# Side-chain requirements of a minibinder against a cupin domain

The target surface considered here belongs to an (S)-ureidoglycine aminohydrolase cupin domain-containing protein. It is assembled from three separate stretches of the chain and mixes aromatic and aliphatic side chains with threonines and acidic groups. The binder is a helical miniprotein of 66 residues. All structures and binding effects described below are computed, and none has been measured.

Target sequence: MVSTTARIPKVTVADVELDDWTLPDEAITDGNPVAKGKLLWQSDDKRLANGVWSCEPGSFNWEYTWDETIYFIEGEAVITDQDGVSVTCRAGDLFYVPIGTMTHWKVVAPVRKAFHFRSDDPVII

Starting binder sequence: QTEEEKIAEFKKEFKSLVKINKKLVKEGKITAEEGASVLKDLIIENKMPGYAHMDLKYLSRMLLKN

In silico complex, binder last:
């Protein structure tokens, strides 16, 4: 995690070494999507955070318990919501998933994303 | 014990506890929130950053799924 004493804490996203961010076995629906991530910053009240995440090809379900803004740095995924509406996200795409969205992710090519999330409640990480 | 061995043992224990807590929630013996708190405490106590992204809300909702 980057030091929080600077007014503008920064990392170069390409240089970030990611930790395992395990998908629960029950969330996995196809293949072996290996996910990794790292928080780069979190607000003092723990309601805001940003970071980097990656995932190898495969499919999984994920229900959003926070609002998340996502920028795809690399890869491709098809994200389908609870209404059956799909969005194909690729490198260069910026998108937003509001809290309460139930998604199915199909990671087609290895994904790397930057994200920022906001929660009404503190998120302990 | 190596770091990889600690992670593998934790993964096994976590999966087992999820299964147990889902059953207890379904039987009305604990609430989903109580089960989620136990799971989160386990993650924190074992210093498992790979599981840190599962917040209490996520864990609670996971325990309500079949």
């Amino acid at each position: 995690m980057v030091s929080t004493t600077a007014r503008i804490p920064k990392v170069t996203v390409a240089d970030v070494e990611l930790d395992d961010w395990t998908l629960p076995d029950e969330a996995i629906t196809d293949g072996n999507p290996v996910a990794k991530g790292k928080l780069l910053w979190q607000s003092d009240d723990k309601r805001l955070a940003n970071g980097v995440w990656s995932c190898e090809p495969g499919s999984f379900n994920w229900e959003y318990t926070w609002d998340e803004t996502i920028y795809f740095i690399e890869g491709e995924a098809v994200i389908t919501d609870q209404d059956g509406v799909s969005v194909t996200c690729r490198a260069g795409d910026l998108f937003y998933v509001p809290i309460g969205t139930m998604t199915h992710w199909k990671v087609v090519a290895p994904v790397r994303k930057a994200f920022h999330f906001r929660s009404d409640d503190p998120v302990i990480i | 014990q190596t770091e990889e061995e600690k992670i593998a043992e934790f993964k096994k224990e976590f999966k087992s506890l999820v299964k147990i807590n889902k059953k207890l929630v379904k039987e009305g013996k604990i609430t989903a929130e109580e089960g989620a708190s136990v799971l989160k405490d386990l993650i924190i106590e074992n210093k498992m950053p790979g599981y840190a992204h599962m917040d209490l809300k996520y864990l609670s909702r996971m325990l309500l799924k079949n």

On the target, the first stretch runs from Asp20 through a loop to the helical residues Asp25 and Glu26. The second comprises Trp62 and Glu63 on a strand, followed by Thr65 and Trp66 in a loop, and the third is the tail from Val123 to Ile125. Mutations always refer to the binder, and each mutant is made from and compared with the incumbent, the best design so far. The starting design, which has no reliably predicted placement on the target, is the first incumbent.

## The connecting loop and the surrounding helices

H53W, in the loop between the binder's second and third helices, is predicted to diminish binding. Tryptophan offers more aromatic surface than histidine, but neither design docks convincingly, so no contact can account for the decline.

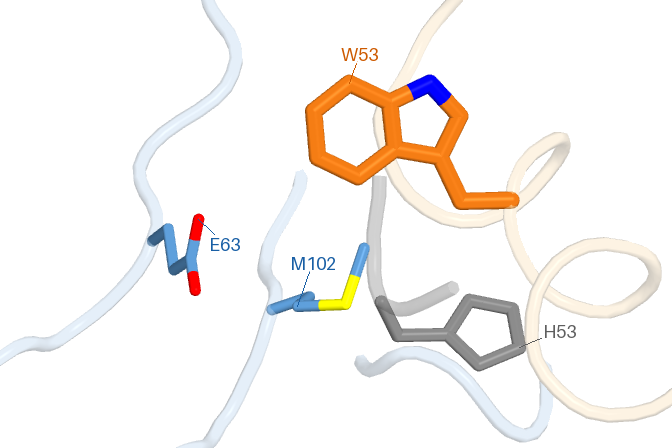
H53W near the target's Glu63 and Met102, with the old binder laid onto the new pose, the old side chain in gray, the new one in orange and target residues in blue. Throughout, dashed lines are the polar contacts of just the one model drawn; only those that persist from model to model count as bonds in the text.

K11I/A52E comes out behind in the prediction. It removes a positive charge from the first helix and adds a negative one to the loop. That could be unfavorable against an acidic surface, but the binding mode stays unresolved and the two effects cannot be separated.

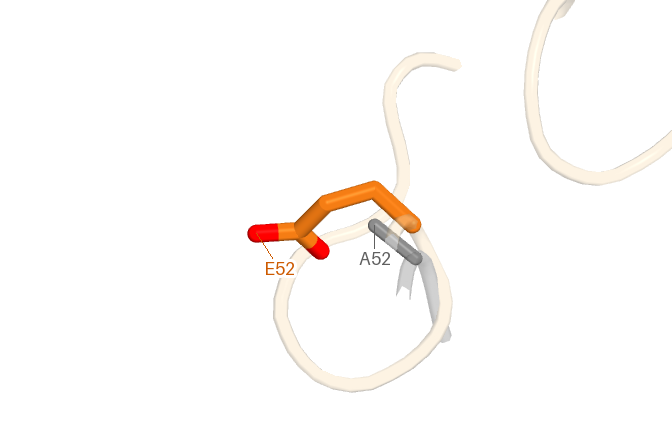
A52E, with the old binder laid onto the new pose and no target residue close enough to draw.

H53V/K57L is predicted to bind more weakly than the starting design. It places aliphatic side chains in the loop and the third helix, and this added hydrophobicity produces no dependable interface.

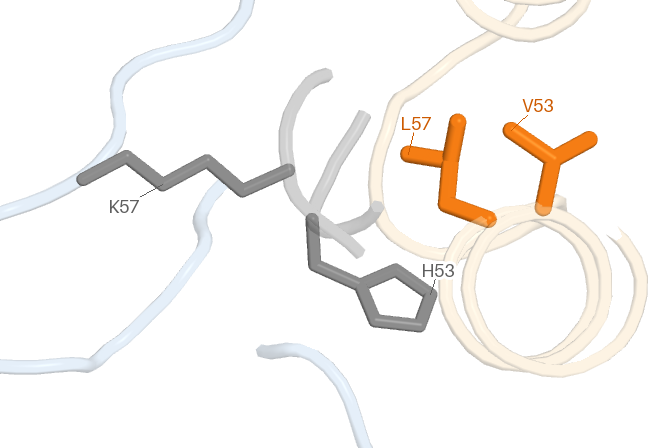
H53V/K57L, with the old binder laid onto the new pose and no target residue within drawing range.

D55Y/R61K scores below the incumbent. A loop carboxylate becomes an aromatic ring, while the third helix keeps its charge on a different side chain. With the placement still uncertain, contacts offer no explanation.

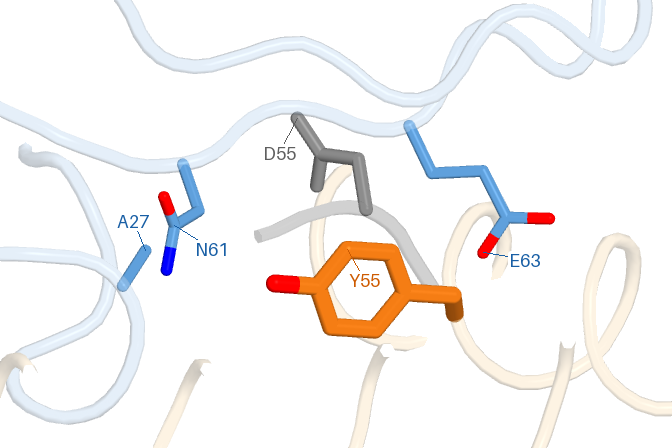
D55Y near the target's Ala27, Asn61 and Glu63, with the old binder laid onto the new pose.

## The third helix

R61N leaves predicted binding essentially unchanged. The model does now settle on a placement, in which the binder's Asn61 lies against the target's Glu63 and hydrogen-bonds to it, as an amide readily can to a carboxylate. This brings no overall advantage, and the starting design is retained.

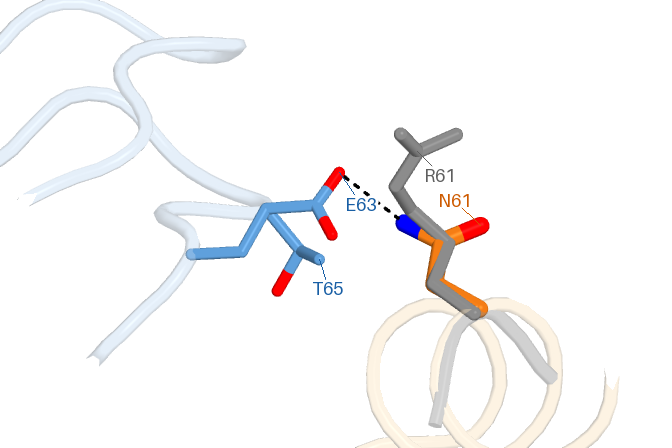
R61N beside the target's Glu63 and Thr65.

D55Q/R61I is inferior by the score. Both positions lose their charge, and isoleucine cannot form the hydrogen bond that asparagine offered at position 61. Since the mutant has no well-defined position on the target, neither mutation can be singled out.

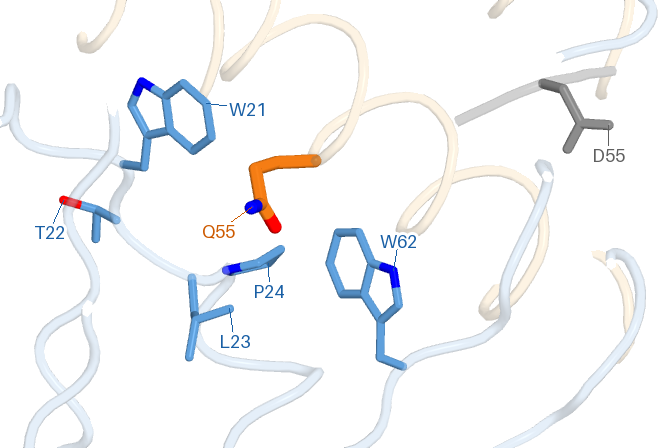
D55Q near the target's Trp21 to Pro24 and Trp62, with the old binder laid onto the new pose.

Y58F is predicted to boost binding. Removing a single hydroxyl from the third helix yields a well-defined complex, with the binder's Phe58 resting on the target's Pro24 and Trp62. Proline and tryptophan rings are good partners for a phenyl group, and the tyrosine hydroxyl may have been costly to accommodate there. This mutant becomes the incumbent.

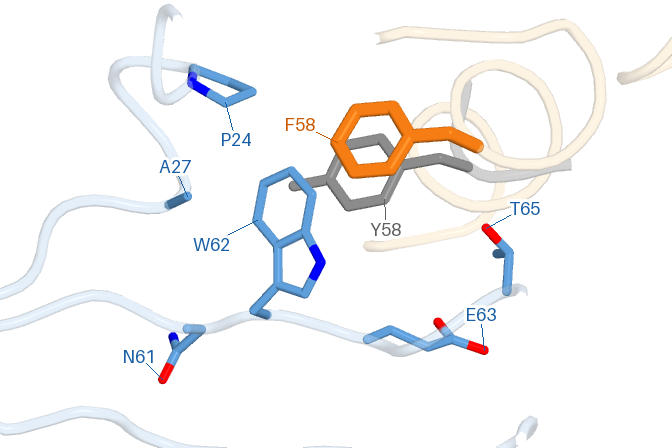
Y58F among the target's Pro24, Trp62, Glu63 and Thr65.

## Contacts around the target's Thr22, Asp25 and Glu63

K11R scores far below the new incumbent. The binder's Lys11 forms a salt bridge from the first helix to the target's Asp25, whereas the arginine mutant cannot be placed with confidence. Because the charge is preserved, the result suggests that the size or geometry of the side chain also matters.

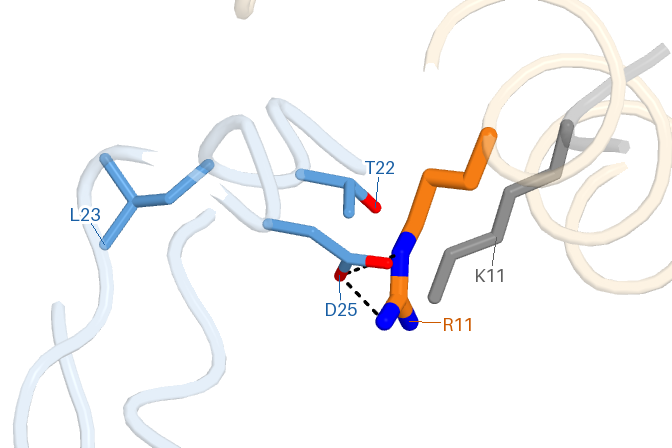
K11R beside the target's Thr22, Leu23 and Asp25.

Y51K/R61K is predicted to bind much more weakly. In the incumbent, the binder's Tyr51 lies on the target's Thr22, while its Arg61 touches Glu63 and Thr65 and forms a salt bridge with the former. Lysine lacks both the flat ring of tyrosine and the broad guanidinium group of arginine, so either substitution could explain why the docking becomes unreliable.

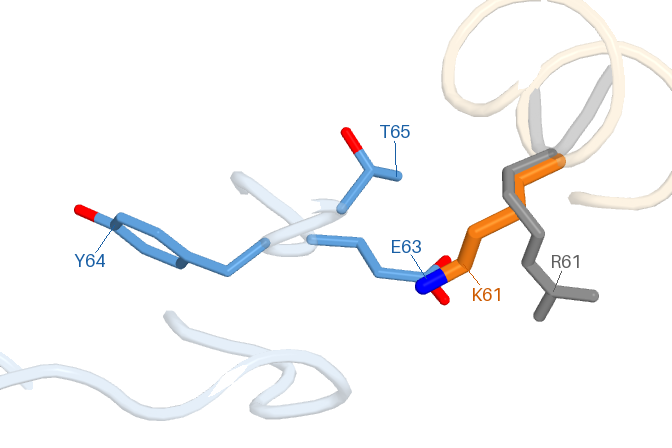
R61K near the target's Glu63, Tyr64 and Thr65, with the mutant laid onto the incumbent's pose.

Y51T/F58V comes out far behind in the prediction. It replaces the ring that covers the target's Thr22, and the ring that covers Pro24 and Trp62, with short branched side chains. These probably cannot span the same surfaces, and no clear binding mode survives, although the share of each mutation is unknown.

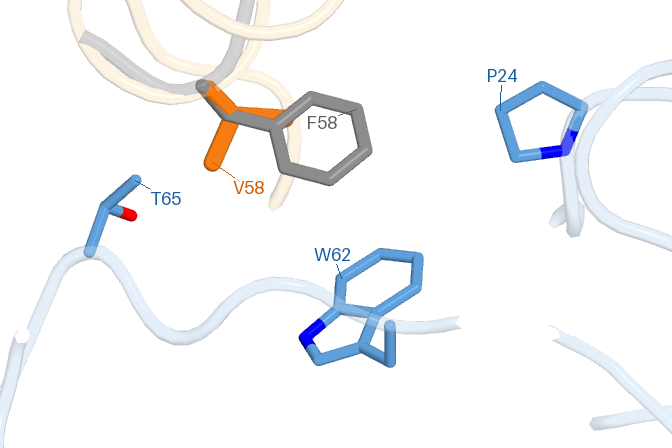
F58V near the target's Pro24, Trp62 and Thr65, with the mutant laid onto the incumbent's pose.

A52L/K65Y is predicted to diminish binding sharply. In the incumbent, the binder's Ala52 touches the target's Ile125, and its Lys65, near the chain end, forms a salt bridge with the target's Glu63. The mutant's placement is uncertain. Leucine may crowd the loop, tyrosine cannot supply the positive charge, and both could contribute.

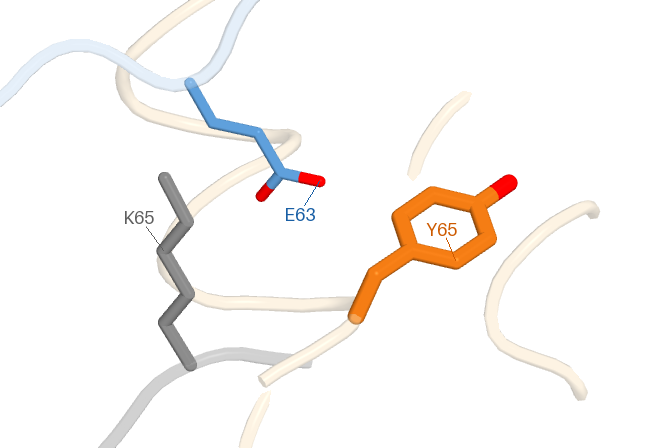
K65Y near the target's Glu63, with the mutant laid onto the incumbent's pose.

F58D is far inferior by the score. The phenyl ring on the target's Pro24 and Trp62 gives way to a small carboxylate, and the complex is no longer well defined. Aspartate covers little nonpolar surface and brings negative charge near the target's Glu63. Taken with Y58F, this suggests that the position prefers a nonpolar ring.

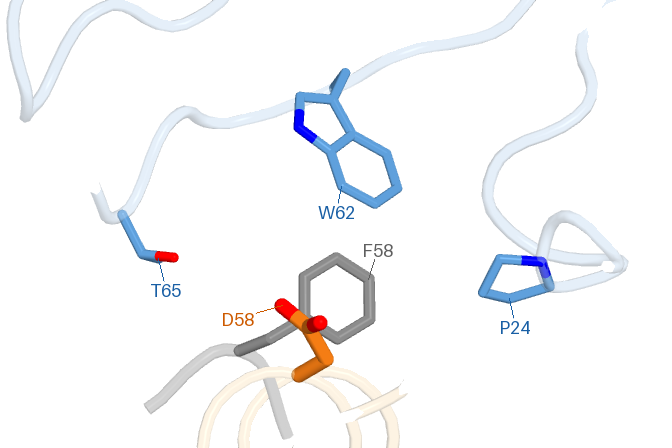
F58D beside the target's Pro24, Trp62 and Thr65.

## The loop and the first helix

A52V comes out behind in the prediction. Where alanine touches only the target's Ile125, valine also reaches its Trp21 and Leu39, and the binder's Lys40 now meets the target's Ile124. Meanwhile the binder's Lys11 gives up its salt bridge with Asp25 for one with Asp20 and comes to lie on Thr22. The extra bulk appears to shift the binder, so that wider hydrophobic contact does not amount to a better fit.

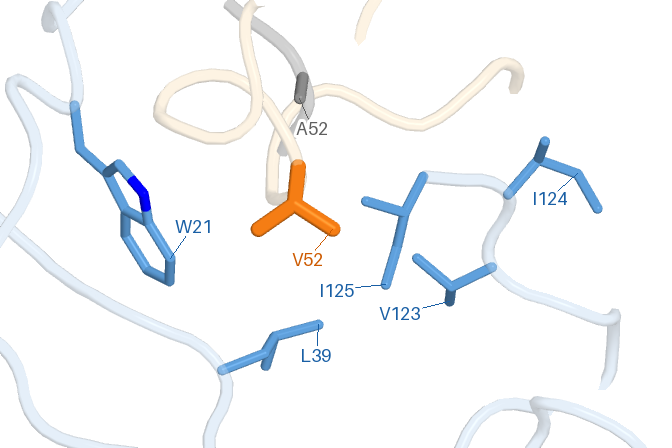
A52V among the target's Trp21, Leu39 and Val123 to Ile125.

K11M is predicted to bind more weakly than the incumbent. Methionine resembles lysine in shape but cannot form the salt bridge with the target's Asp25, and the docking becomes doubtful. The decline is smaller than with arginine, so charge alone cannot explain this position. Lysine may be favored for combining a slender chain with a compact charged tip.

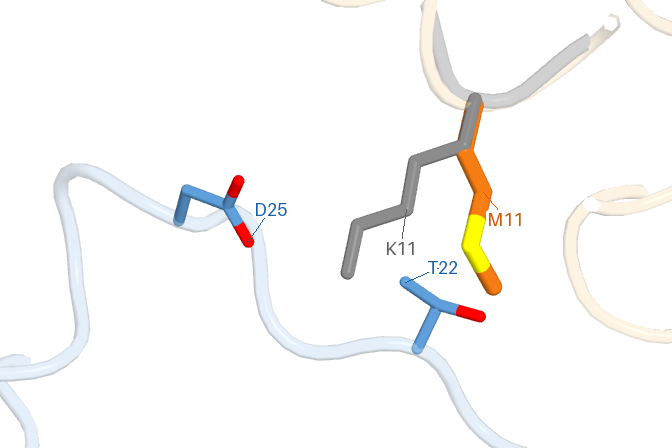
K11M near the target's Thr22 and Asp25, with the mutant laid onto the incumbent's pose.

G50S scores far below the incumbent. The binder's Gly50 uses its backbone to hydrogen-bond with the target's Thr22, including that residue's own backbone, while the serine mutant has no dependable placement. Even a small side chain may obstruct so close an approach or disfavor the loop conformation that glycine permits.

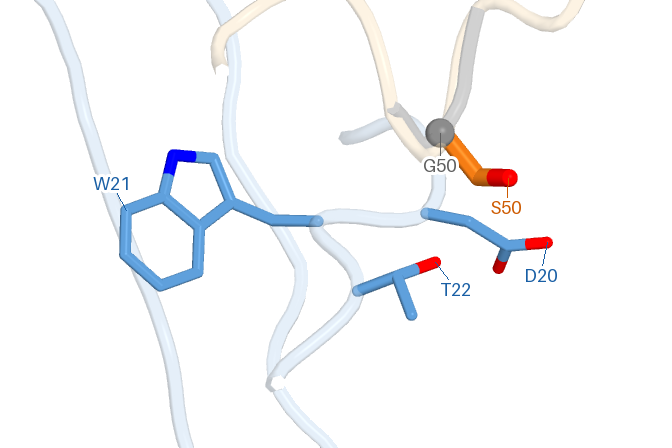
G50S near the target's Asp20, Trp21 and Thr22, with the mutant laid onto the incumbent's pose.

## Contacts around the target's Thr65, Pro24 and Ile124

D55N/K57S is predicted to bind much more tightly. Before the change, the binder's Asp55 touches the target's Val123 and its Lys57 lies on Thr65. Afterwards, Asn55 takes over the contact with Thr65, and Ser57 has no persistent partner. The binder's Lys11 also settles against the target's Thr22, hydrogen-bonding to it and to the backbone of Leu23.

A neutral amide may suit this acidic surface better than a carboxylate, and a shorter residue at position 57 may let the loop reseat. Neither mutation is tested alone, so the credit belongs to the pair. Both are carried forward with Y58F in the new incumbent.

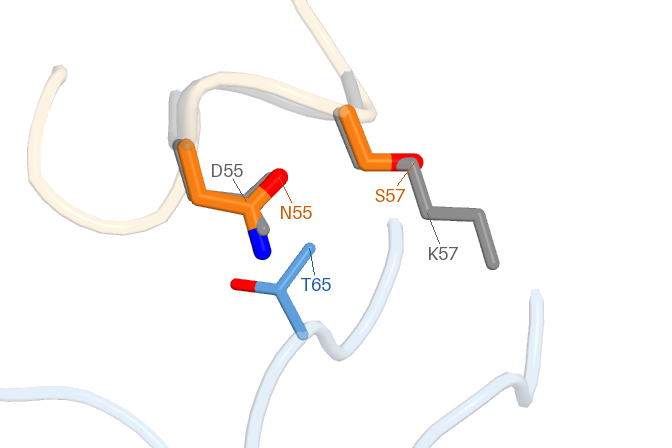
D55N/K57S beside the target's Thr65, with the old binder laid onto the new pose.

Y51K, made on this background, is far inferior by the score. The binder's Tyr51 now rests on the target's Pro24, and replacing it leaves the binding mode unresolved. A flexible, charged chain is probably a poor substitute for a ring against proline. This agrees with the earlier paired mutations at position 51, and here the effect is isolated.

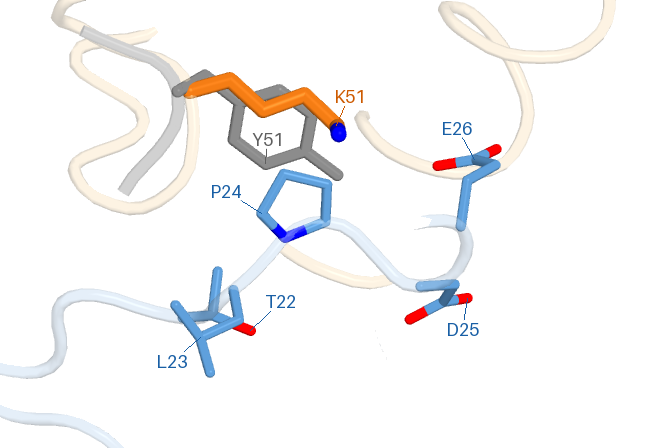
Y51K near the target's Thr22 to Glu26, with the mutant laid onto the incumbent's pose.

I44L comes out about level in the prediction. Both side chains reach from the binder's second helix to the target's Ile124, which suggests that this hydrophobic contact tolerates a change in branching. The incumbent keeps its isoleucine.

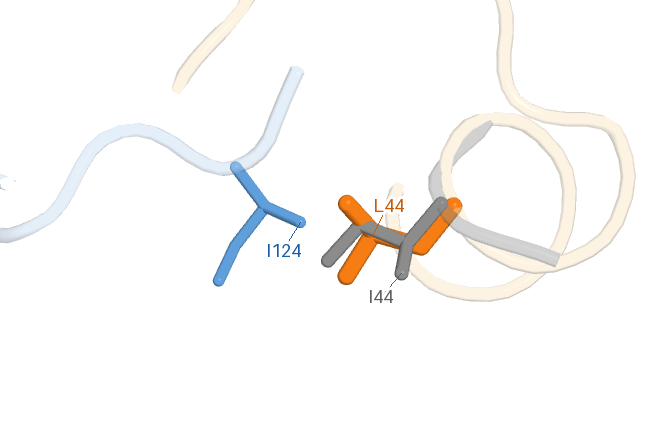
I44L beside the target's Ile124.

## The interface as a whole

The best design overall is D55N/K57S/Y58F, which scores far above the starting design and has a confidently predicted interface.

Final binder sequence: QTEEEKIAEFKKEFKSLVKINKKLVKEGKITAEEGASVLKDLIIENKMPGYAHMNLSFLSRMLLKN

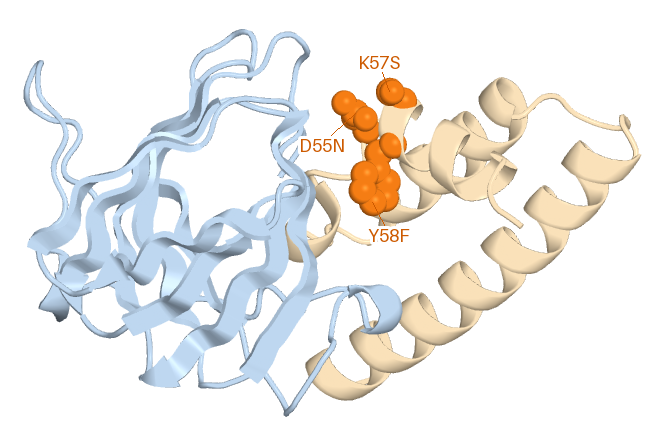
The final complex, with the target in pale blue, the binder in pale orange and the side chains that differ from the start as orange spheres.

In this model, the binder's first helix follows the target's first stretch, with Ile7 on Thr22, Lys11 engaging Thr22, Leu23 and Asp25, and Lys15 reaching Asp25 and Glu26. The binder's loop spans all three stretches: Pro49 meets Trp21 and Ile125, Tyr51 and Met54 cover Pro24, and Ala52 now touches Trp66. Its His53 lies against the target's Trp62 and Trp66 and makes a backbone hydrogen bond to Thr65. In the third helix, Phe58 has shifted onto the target's Glu63, with which Arg61 forms a salt bridge.

The predictions therefore favor a binder that answers the target's carboxylates with positive charge and its exposed rings with nonpolar surface. They favor lysine specifically at position 11, tyrosine at 51 and phenylalanine at 58, with glycine at 50 and alanine at 52 keeping the loop compact. Asparagine at 55 and serine at 57 are favored as a pair, and either isoleucine or leucine serves at 44. The binder's Lys15, His53 and Arg61 are supported mainly by their modelled contacts. The changes to avoid, by these predictions, are added bulk at 50 or 52, loss of the ring at 51, a hydroxyl or carboxylate at 58, and replacement of Lys11, even by arginine.